# Changing a helical minibinder against a DUF3846 protein

The starting design is a 65-residue minibinder that lays two helices against its target, a DUF3846 domain-containing protein from Eubacteriales. None of these binders has been made or assayed, so structures and outcomes alike are predictions.

Target sequence: MEKTIKVLMVEPMKEPYPSEVENTLEGLQSAVGGYIETVYLEDCAVLVCNEEGKLLGLPGNRSLGNDIITGTFFVAGSNDDGDFVSLTEDKIRQYSDRFQKPEAFTQEQVEDASAIFSLNFYE

Starting binder: SRIEELRMQYHFAKQQLKIVMNKLENEIAKQGGDKALIQKLKARAIELHDLQKSAAAQVQALLRQ

Folding the sequences together gives this model.
Amino acid sequence: MEKTIKVLMVEPMKEPYPSEVENTLEGLQSAVGGYIETVYLEDCAVLVCNEEGKLLGLPGNRSLGNDIITGTFFVAGSNDDGDFVSLTEDKIRQYSDRFQKPEAFTQEQVEDASAIFSLNFYE
Amino acid sequence: SRIEELRMQYHFAKQQLKIVMNKLENEIAKQGGDKALIQKLKARAIELHDLQKSAAAQVQALLRQ
């Protein structure tokens, strides 16, 4: 298990940047400022964000589908055993491009956003 | 405390919403999925999302006091 993992850090209103995070519960929680939640991105990549971001009113950071991720998040690699691993250089470039443009959201947009609205409304 | 109760309500609603959304996705993906069940699950998902939002709004209001 890697002791320190290379990640892509994404802060609200800022361009993403490569960083390193200690691969411990404390290190991961420190990076997002609270308890962590994972969101699947693709094979071998996950998004890690603050589990309570909306509860605590953290600022909207980036859209993800029909949802808005709040607060600082990072992108990490994930292996088939579910361990966090370092992102490859290619994935750092890929997600830097994807999240390059900072977005601005109103509090109402953040409160109303949810992944639940991606499936329900096609008849 | 009131904040702790609301935090518990928030996480309960969030967890139940994940369960309901998984059931909804599975039913929609079925060939010949039950339309009445789909509508009930959609209504429940909206209800849970509203509960989650309400709990969060109340916590935020209390934290400003």

On binder helix 1, Arg7, His11, Lys14 and Lys18 face an acidic patch formed by target Glu37, Glu51 and Glu52. Further along, Leu17 and Met21 meet target Ile116, and Ile28 meets target Leu119. On helix 2, His49 and Lys53 lie against the target stretch from Glu111 to Phe117. Binder Tyr10, Ala56, Val59 and Gln60 gather around target Leu55.

Each trial alters the template, meaning the best design so far, and is compared with it. All changes are to the binder.

## Trial 1: R7N

What happens when Arg7 on helix 1 becomes a shorter, neutral asparagine?

Result: The variant underperforms in silico. Arg7 forms a salt bridge with target Glu52 and rests against Leu55, whereas Asn7 only grazes target Tyr35 in a different pose. Losing both charge and reach probably loosens this end of the helix.

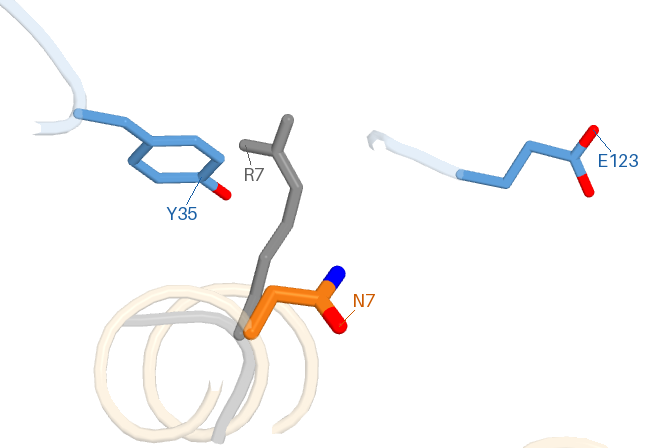
R7N near target Tyr35 and Glu123, with the old binder overlaid on the new pose, the old side chain gray, the new orange and target residues blue. Throughout, dashed lines are the polar contacts of just the one model drawn; the description keeps to bonds found in a majority of the models.

## Trial 2: Q60S

How does serine compare with Gln60 on helix 2?

Result: It is predicted to bind far worse. Gln60 hydrogen-bonds to target Gln107 and the backbone of Lys54 and Leu55, while touching Leu56 and Gly57. The variant cannot be placed reliably, plausibly because serine is too short to span these partners.

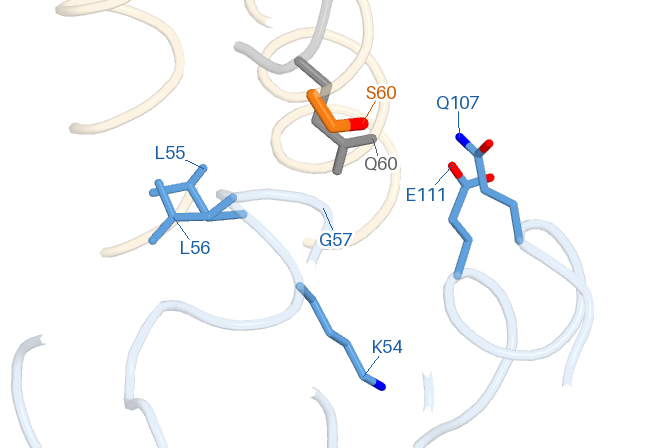
Q60S with target Lys54, Leu55, Leu56, Gly57 and Gln107.

## Trial 3: K14Y/A45I

What follows from tyrosine at 14 on helix 1 and isoleucine at 45 on helix 2?

Result: A predicted loss. Lys14 pairs with target Glu37 and hydrogen-bonds to the Glu51 backbone, while Ala45 brushes target Ile116. The pose shifts, and neither replacement keeps a steady contact. The missing positive charge may matter, but either change could contribute.

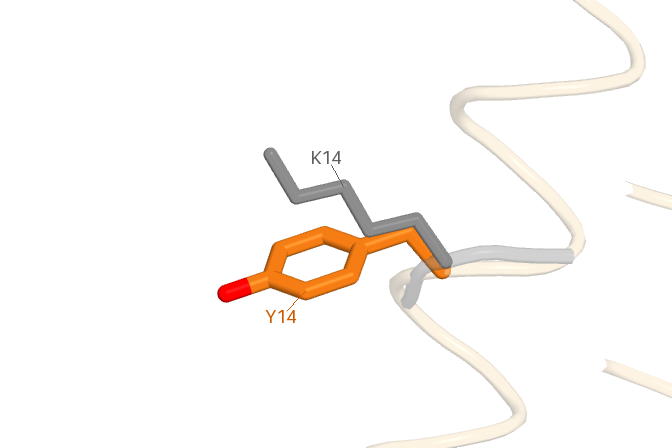
K14Y, with the old binder overlaid on the new pose and no target residue close enough to draw.

## Trial 4: M21F/G33A

How does the design fare with phenylalanine at 21 on helix 1 and alanine at 33 in the loop?

Result: It outperforms the template in silico, and both changes are carried forward. Where Met21 touches target Ile116, Phe21 also reaches Ala115 and Leu119. Position 33 has no steady contact before or after. Broader hydrophobic coverage by the ring is a likely reason, although a loop effect cannot be excluded.

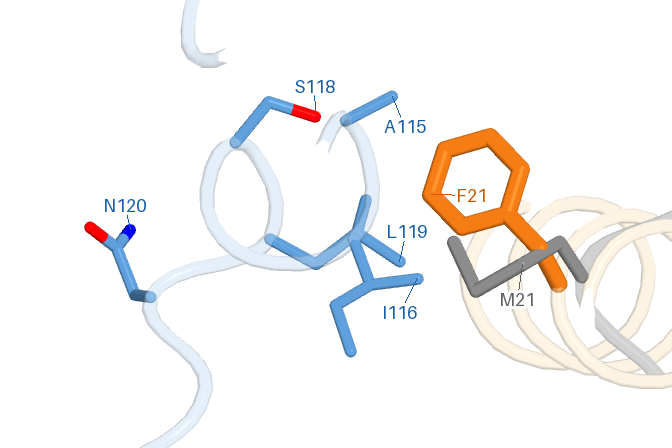
M21F beside target Ala115, Ile116 and Leu119.

## Trial 5: K14Y

What does tyrosine at 14 do on its own?

Result: The variant is far inferior by the score and has no dependable pose. Tyrosine cannot reproduce the salt bridge to target Glu37, so both trials with this change suggest that the acidic patch favors a positive charge here.

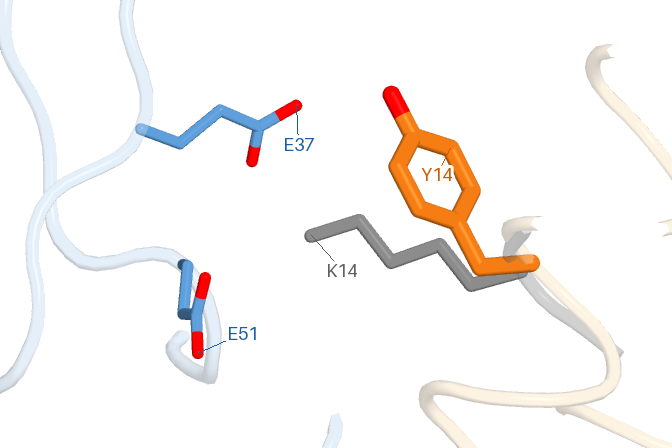
K14Y with target Glu37 and Glu51, the variant overlaid on the earlier pose.

## Trial 6: F21V/A55I

What if Phe21 becomes valine and Ala55 on helix 2 becomes isoleucine?

Result: The predicted loss is large. In the template, Phe21 covers a hydrophobic patch and Ala55 scarcely reaches target Leu55. The variant's placement is too uncertain for contacts to show which change is responsible.

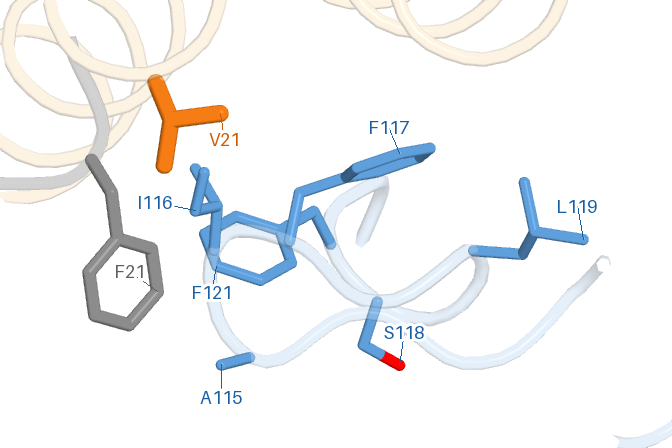
F21V among target Ala115, Ile116, Phe117 and Leu119.

## Trial 7: F21V

And what of valine at 21 alone?

Result: It is predicted to bind worse. Val21 touches target Ile116 and Phe117 but misses Ala115 and Leu119. Binder Leu17, Ala45 and Ile46 also pick up Phe117, yet the Lys18 salt bridge to target Glu37 disappears, as does His49's contact with Ile116. A small, branched side chain apparently cannot cover the patch as the ring does.

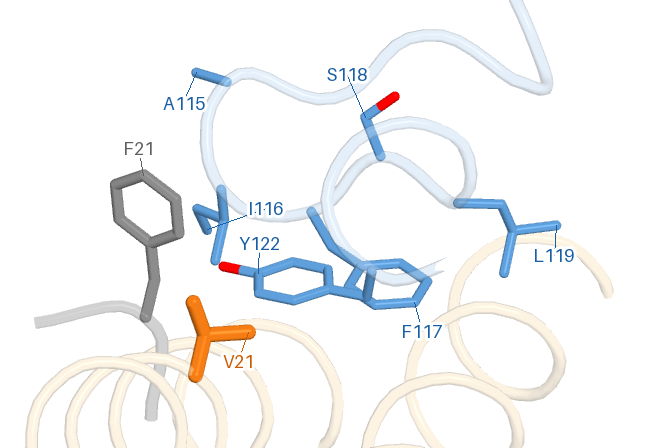
F21V with target Ala115, Ile116, Phe117, Leu119 and Tyr122.

## Trial 8: F21V/H49Y

How does valine at 21 combine with tyrosine at 49 on helix 2?

Result: The pair underperforms badly in silico. His49 nestles against target Asp112, Ser114, Ile116 and Phe117, while the variant has no trustworthy pose. The loss is larger than with F21V alone, suggesting that tyrosine fits this niche poorly.

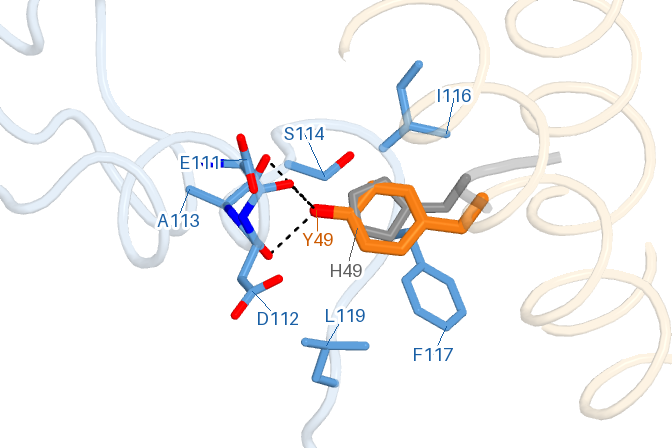
H49Y with target Asp112, Ser114, Ile116 and Phe117.

## Trial 9: H49S

What does a small, polar serine do in place of His49?

Result: It brings a large predicted loss, with no reliable placement. Serine can hydrogen-bond, but probably leaves empty the space that histidine's ring fills.

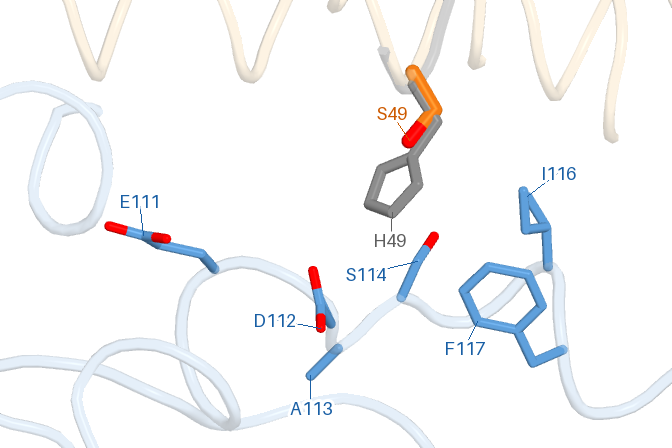
H49S overlaid on the earlier pose, near target Asp112, Ser114, Ile116 and Phe117.

## Trial 10: N22Q/L24A

What comes of lengthening Asn22 to glutamine and shortening Leu24 to alanine on helix 1?

Result: A predicted gain, and both changes join the template. Position 22 has no steady contact either way. Ala24 keeps Leu24's contact with target Leu119 but gives up Phe121. Binder Ile28 and Ile38 now meet target Tyr122, and binder Lys42 trades contact with Phe121 for a hydrogen bond to the Leu119 backbone. Alanine may let the target's tail settle differently, though neither change is tried alone.

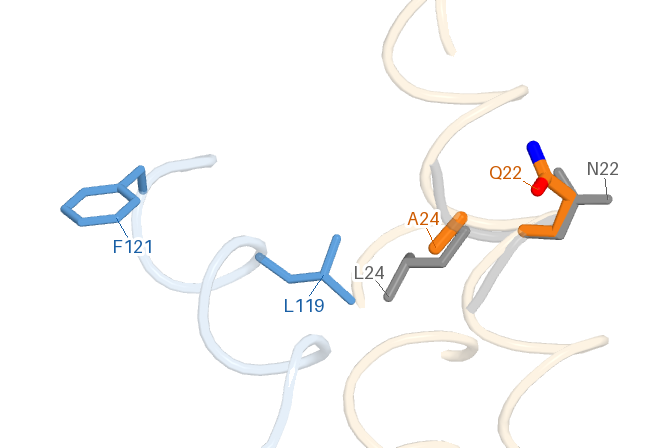
N22Q/L24A with target Leu119 and Phe121.

## Trial 11: H11R/Q39N

How do arginine at 11 on helix 1 and asparagine at 39 on helix 2 fare?

Result: The pair is inferior by the score. His11 lies against target Glu51 and Glu52 and hydrogen-bonds to the latter; Arg11 instead forms a salt bridge with Glu51. Gln39 only skims the target's tail, whereas Asn39 touches Phe121 and bonds to the Tyr122 backbone. With gains as well as losses, the contacts do not clearly explain the outcome.

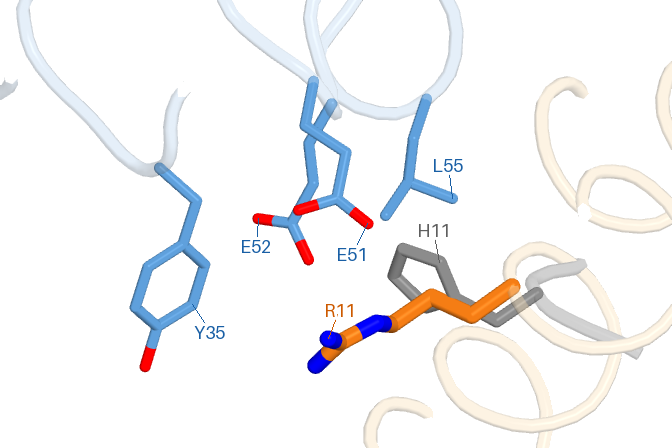
H11R with target Tyr35, Glu51, Glu52 and Leu55.

## Trial 12: H49N/A55L

What if helix 2 carries asparagine at 49 and leucine at 55?

Result: Predicted binding is far worse, and the pose is uncertain. In this template His49 also hydrogen-bonds to the backbone of target Asp112, while Ala55 remains peripheral. Asparagine may lack the ring's packing surface, but the new leucine could share the blame.

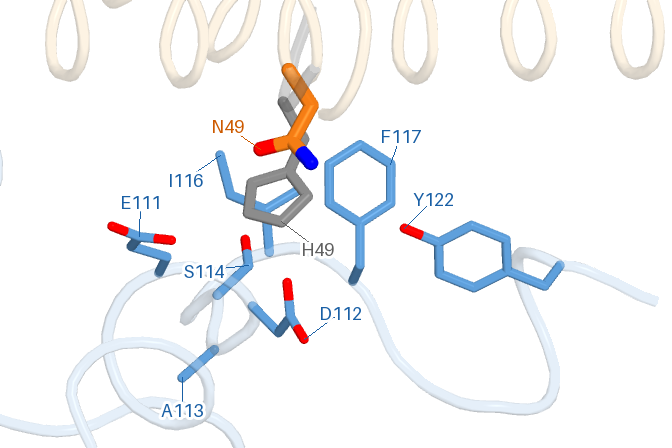
H49N near target Asp112, Ser114, Ile116 and Phe117.

## Trial 13: F21I/A56L

What is the effect of isoleucine at 21 with leucine at 56 on helix 2?

Result: The variant greatly underperforms in silico and cannot be positioned with confidence. Isoleucine may cover less of the hydrophobic patch than Phe21. Ala56 already touches target Leu55, so leucine may crowd it. The two effects cannot be separated.

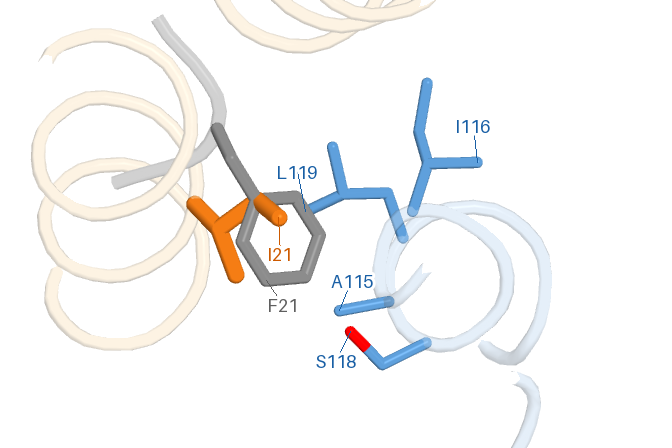
F21I beside target Ala115, Ile116 and Leu119.

## Trial 14: A45Y/K53R

How does helix 2 respond to tyrosine at 45 and arginine at 53?

Result: The design is far inferior by the score. Position 45 still touches target Ile116, and Arg53 preserves the contact with target Glu111 and the salt bridge to Asp112. Despite new contacts elsewhere, binder Leu17 loses Ile116 and binder Lys42 loses Leu119. Tyrosine's bulk may displace these neighbors, though arginine could also contribute.

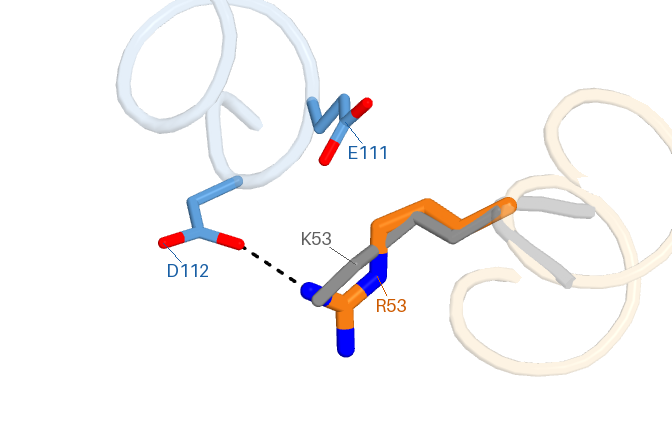
K53R with target Glu111 and Asp112.

## Trial 15: F12G

What happens when Phe12 on helix 1 becomes glycine?

Result: The variant is predicted to bind better and becomes the template. Neither residue steadily touches the target, and glycine usually destabilizes helices, so the gain has no evident structural explanation.

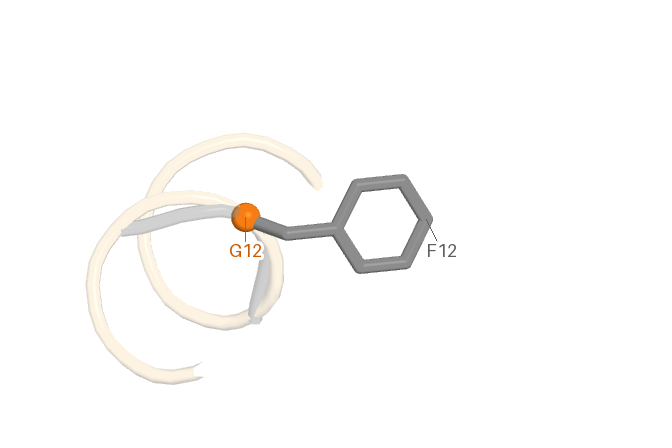
F12G, with no target residue near enough to draw.

## Trial 16: I28V

What does trimming Ile28 on helix 1 to valine do?

Result: It gives a predicted loss. Ile28 reaches target Tyr122, but Val28 has no steady partner, and binder His49 loses its bond to the target's Asp112 backbone. Isoleucine's extra carbon seems to supply the necessary reach.

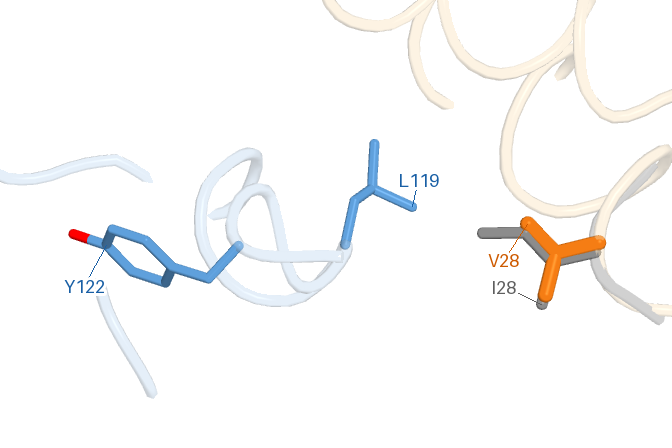
I28V with target Leu119 and Tyr122.

## Trial 17: F21M/L63F

What if methionine returns to 21 while Leu63, near the end of helix 2, becomes phenylalanine?

Result: The pair is predicted to bind far worse. Met21 holds target Ile116 and Leu119 but loses Ala115. Phe63 rests against target Leu56, which Leu63 only grazes. Removing the ring at 21 may contribute, but these modest differences do not explain so large a loss.

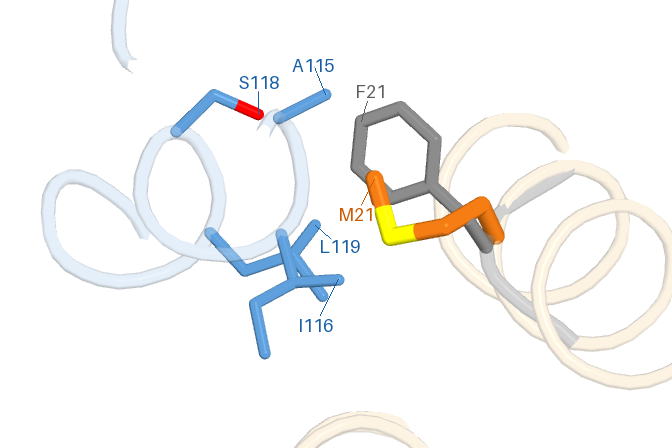
F21M with target Ala115, Ile116 and Leu119.

## Trial 18: F21V/Q39K

How does valine at 21 fare alongside lysine at 39?

Result: A large predicted loss follows. Val21 retains only target Ile116, and Lys39 finds no steady partner. Binder Lys18, Ala45 and His49 lose their respective salt bridge to target Glu37, contact with Ile116 and hydrogen bond to Asp112. Since F21V alone costs less on an earlier template, lysine may add to the loss.

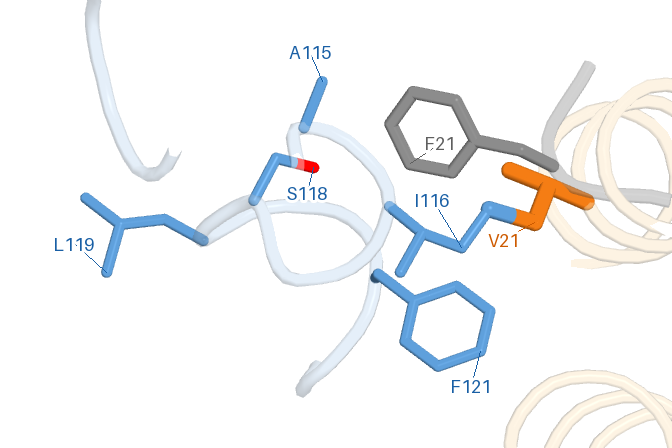
F21V near target Ala115, Ile116, Leu119 and Phe121.

## The final design

The best design carries F12G/M21F/N22Q/L24A/G33A. It far outperforms the start in silico, and its interface is confidently predicted.

Final binder: SRIEELRMQYHGAKQQLKIVFQKAENEIAKQGADKALIQKLKARAIELHDLQKSAAAQVQALLRQ

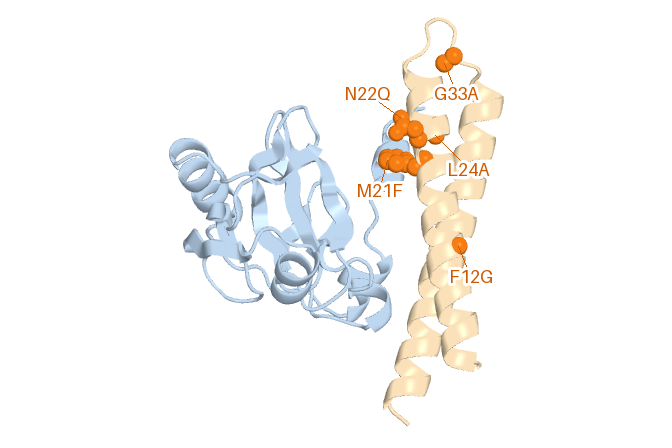
The final complex, with the target pale blue, the binder pale orange and side chains that differ from the start as orange spheres.

## What this target wants

The predictions favor phenylalanine at binder position 21, spread over target Ala115, Ile116 and Leu119, and histidine at 49, fitted between target Asp112 and Phe117. Isoleucine is preferred to valine at 28, where it reaches target Tyr122. Alanine at 24 is compatible with this arrangement, though its own contribution is unresolved.

At the acidic patch, they favor long, positive side chains: binder Arg7 for target Glu52 and binder Lys14 for target Glu37, supported by the binder's His11 and Lys18. Around target Leu55, binder Tyr10, Ala56 and Val59 supply nonpolar contact, while position 60 appears to need glutamine's reach and hydrogen bonds.

The predictions disfavor removing those charges, shortening Gln60 or Ile28, and replacing Phe21 or His49. Added bulk at binder positions 45, 55 and 56 also accompanies predicted losses, although that evidence comes only from paired changes.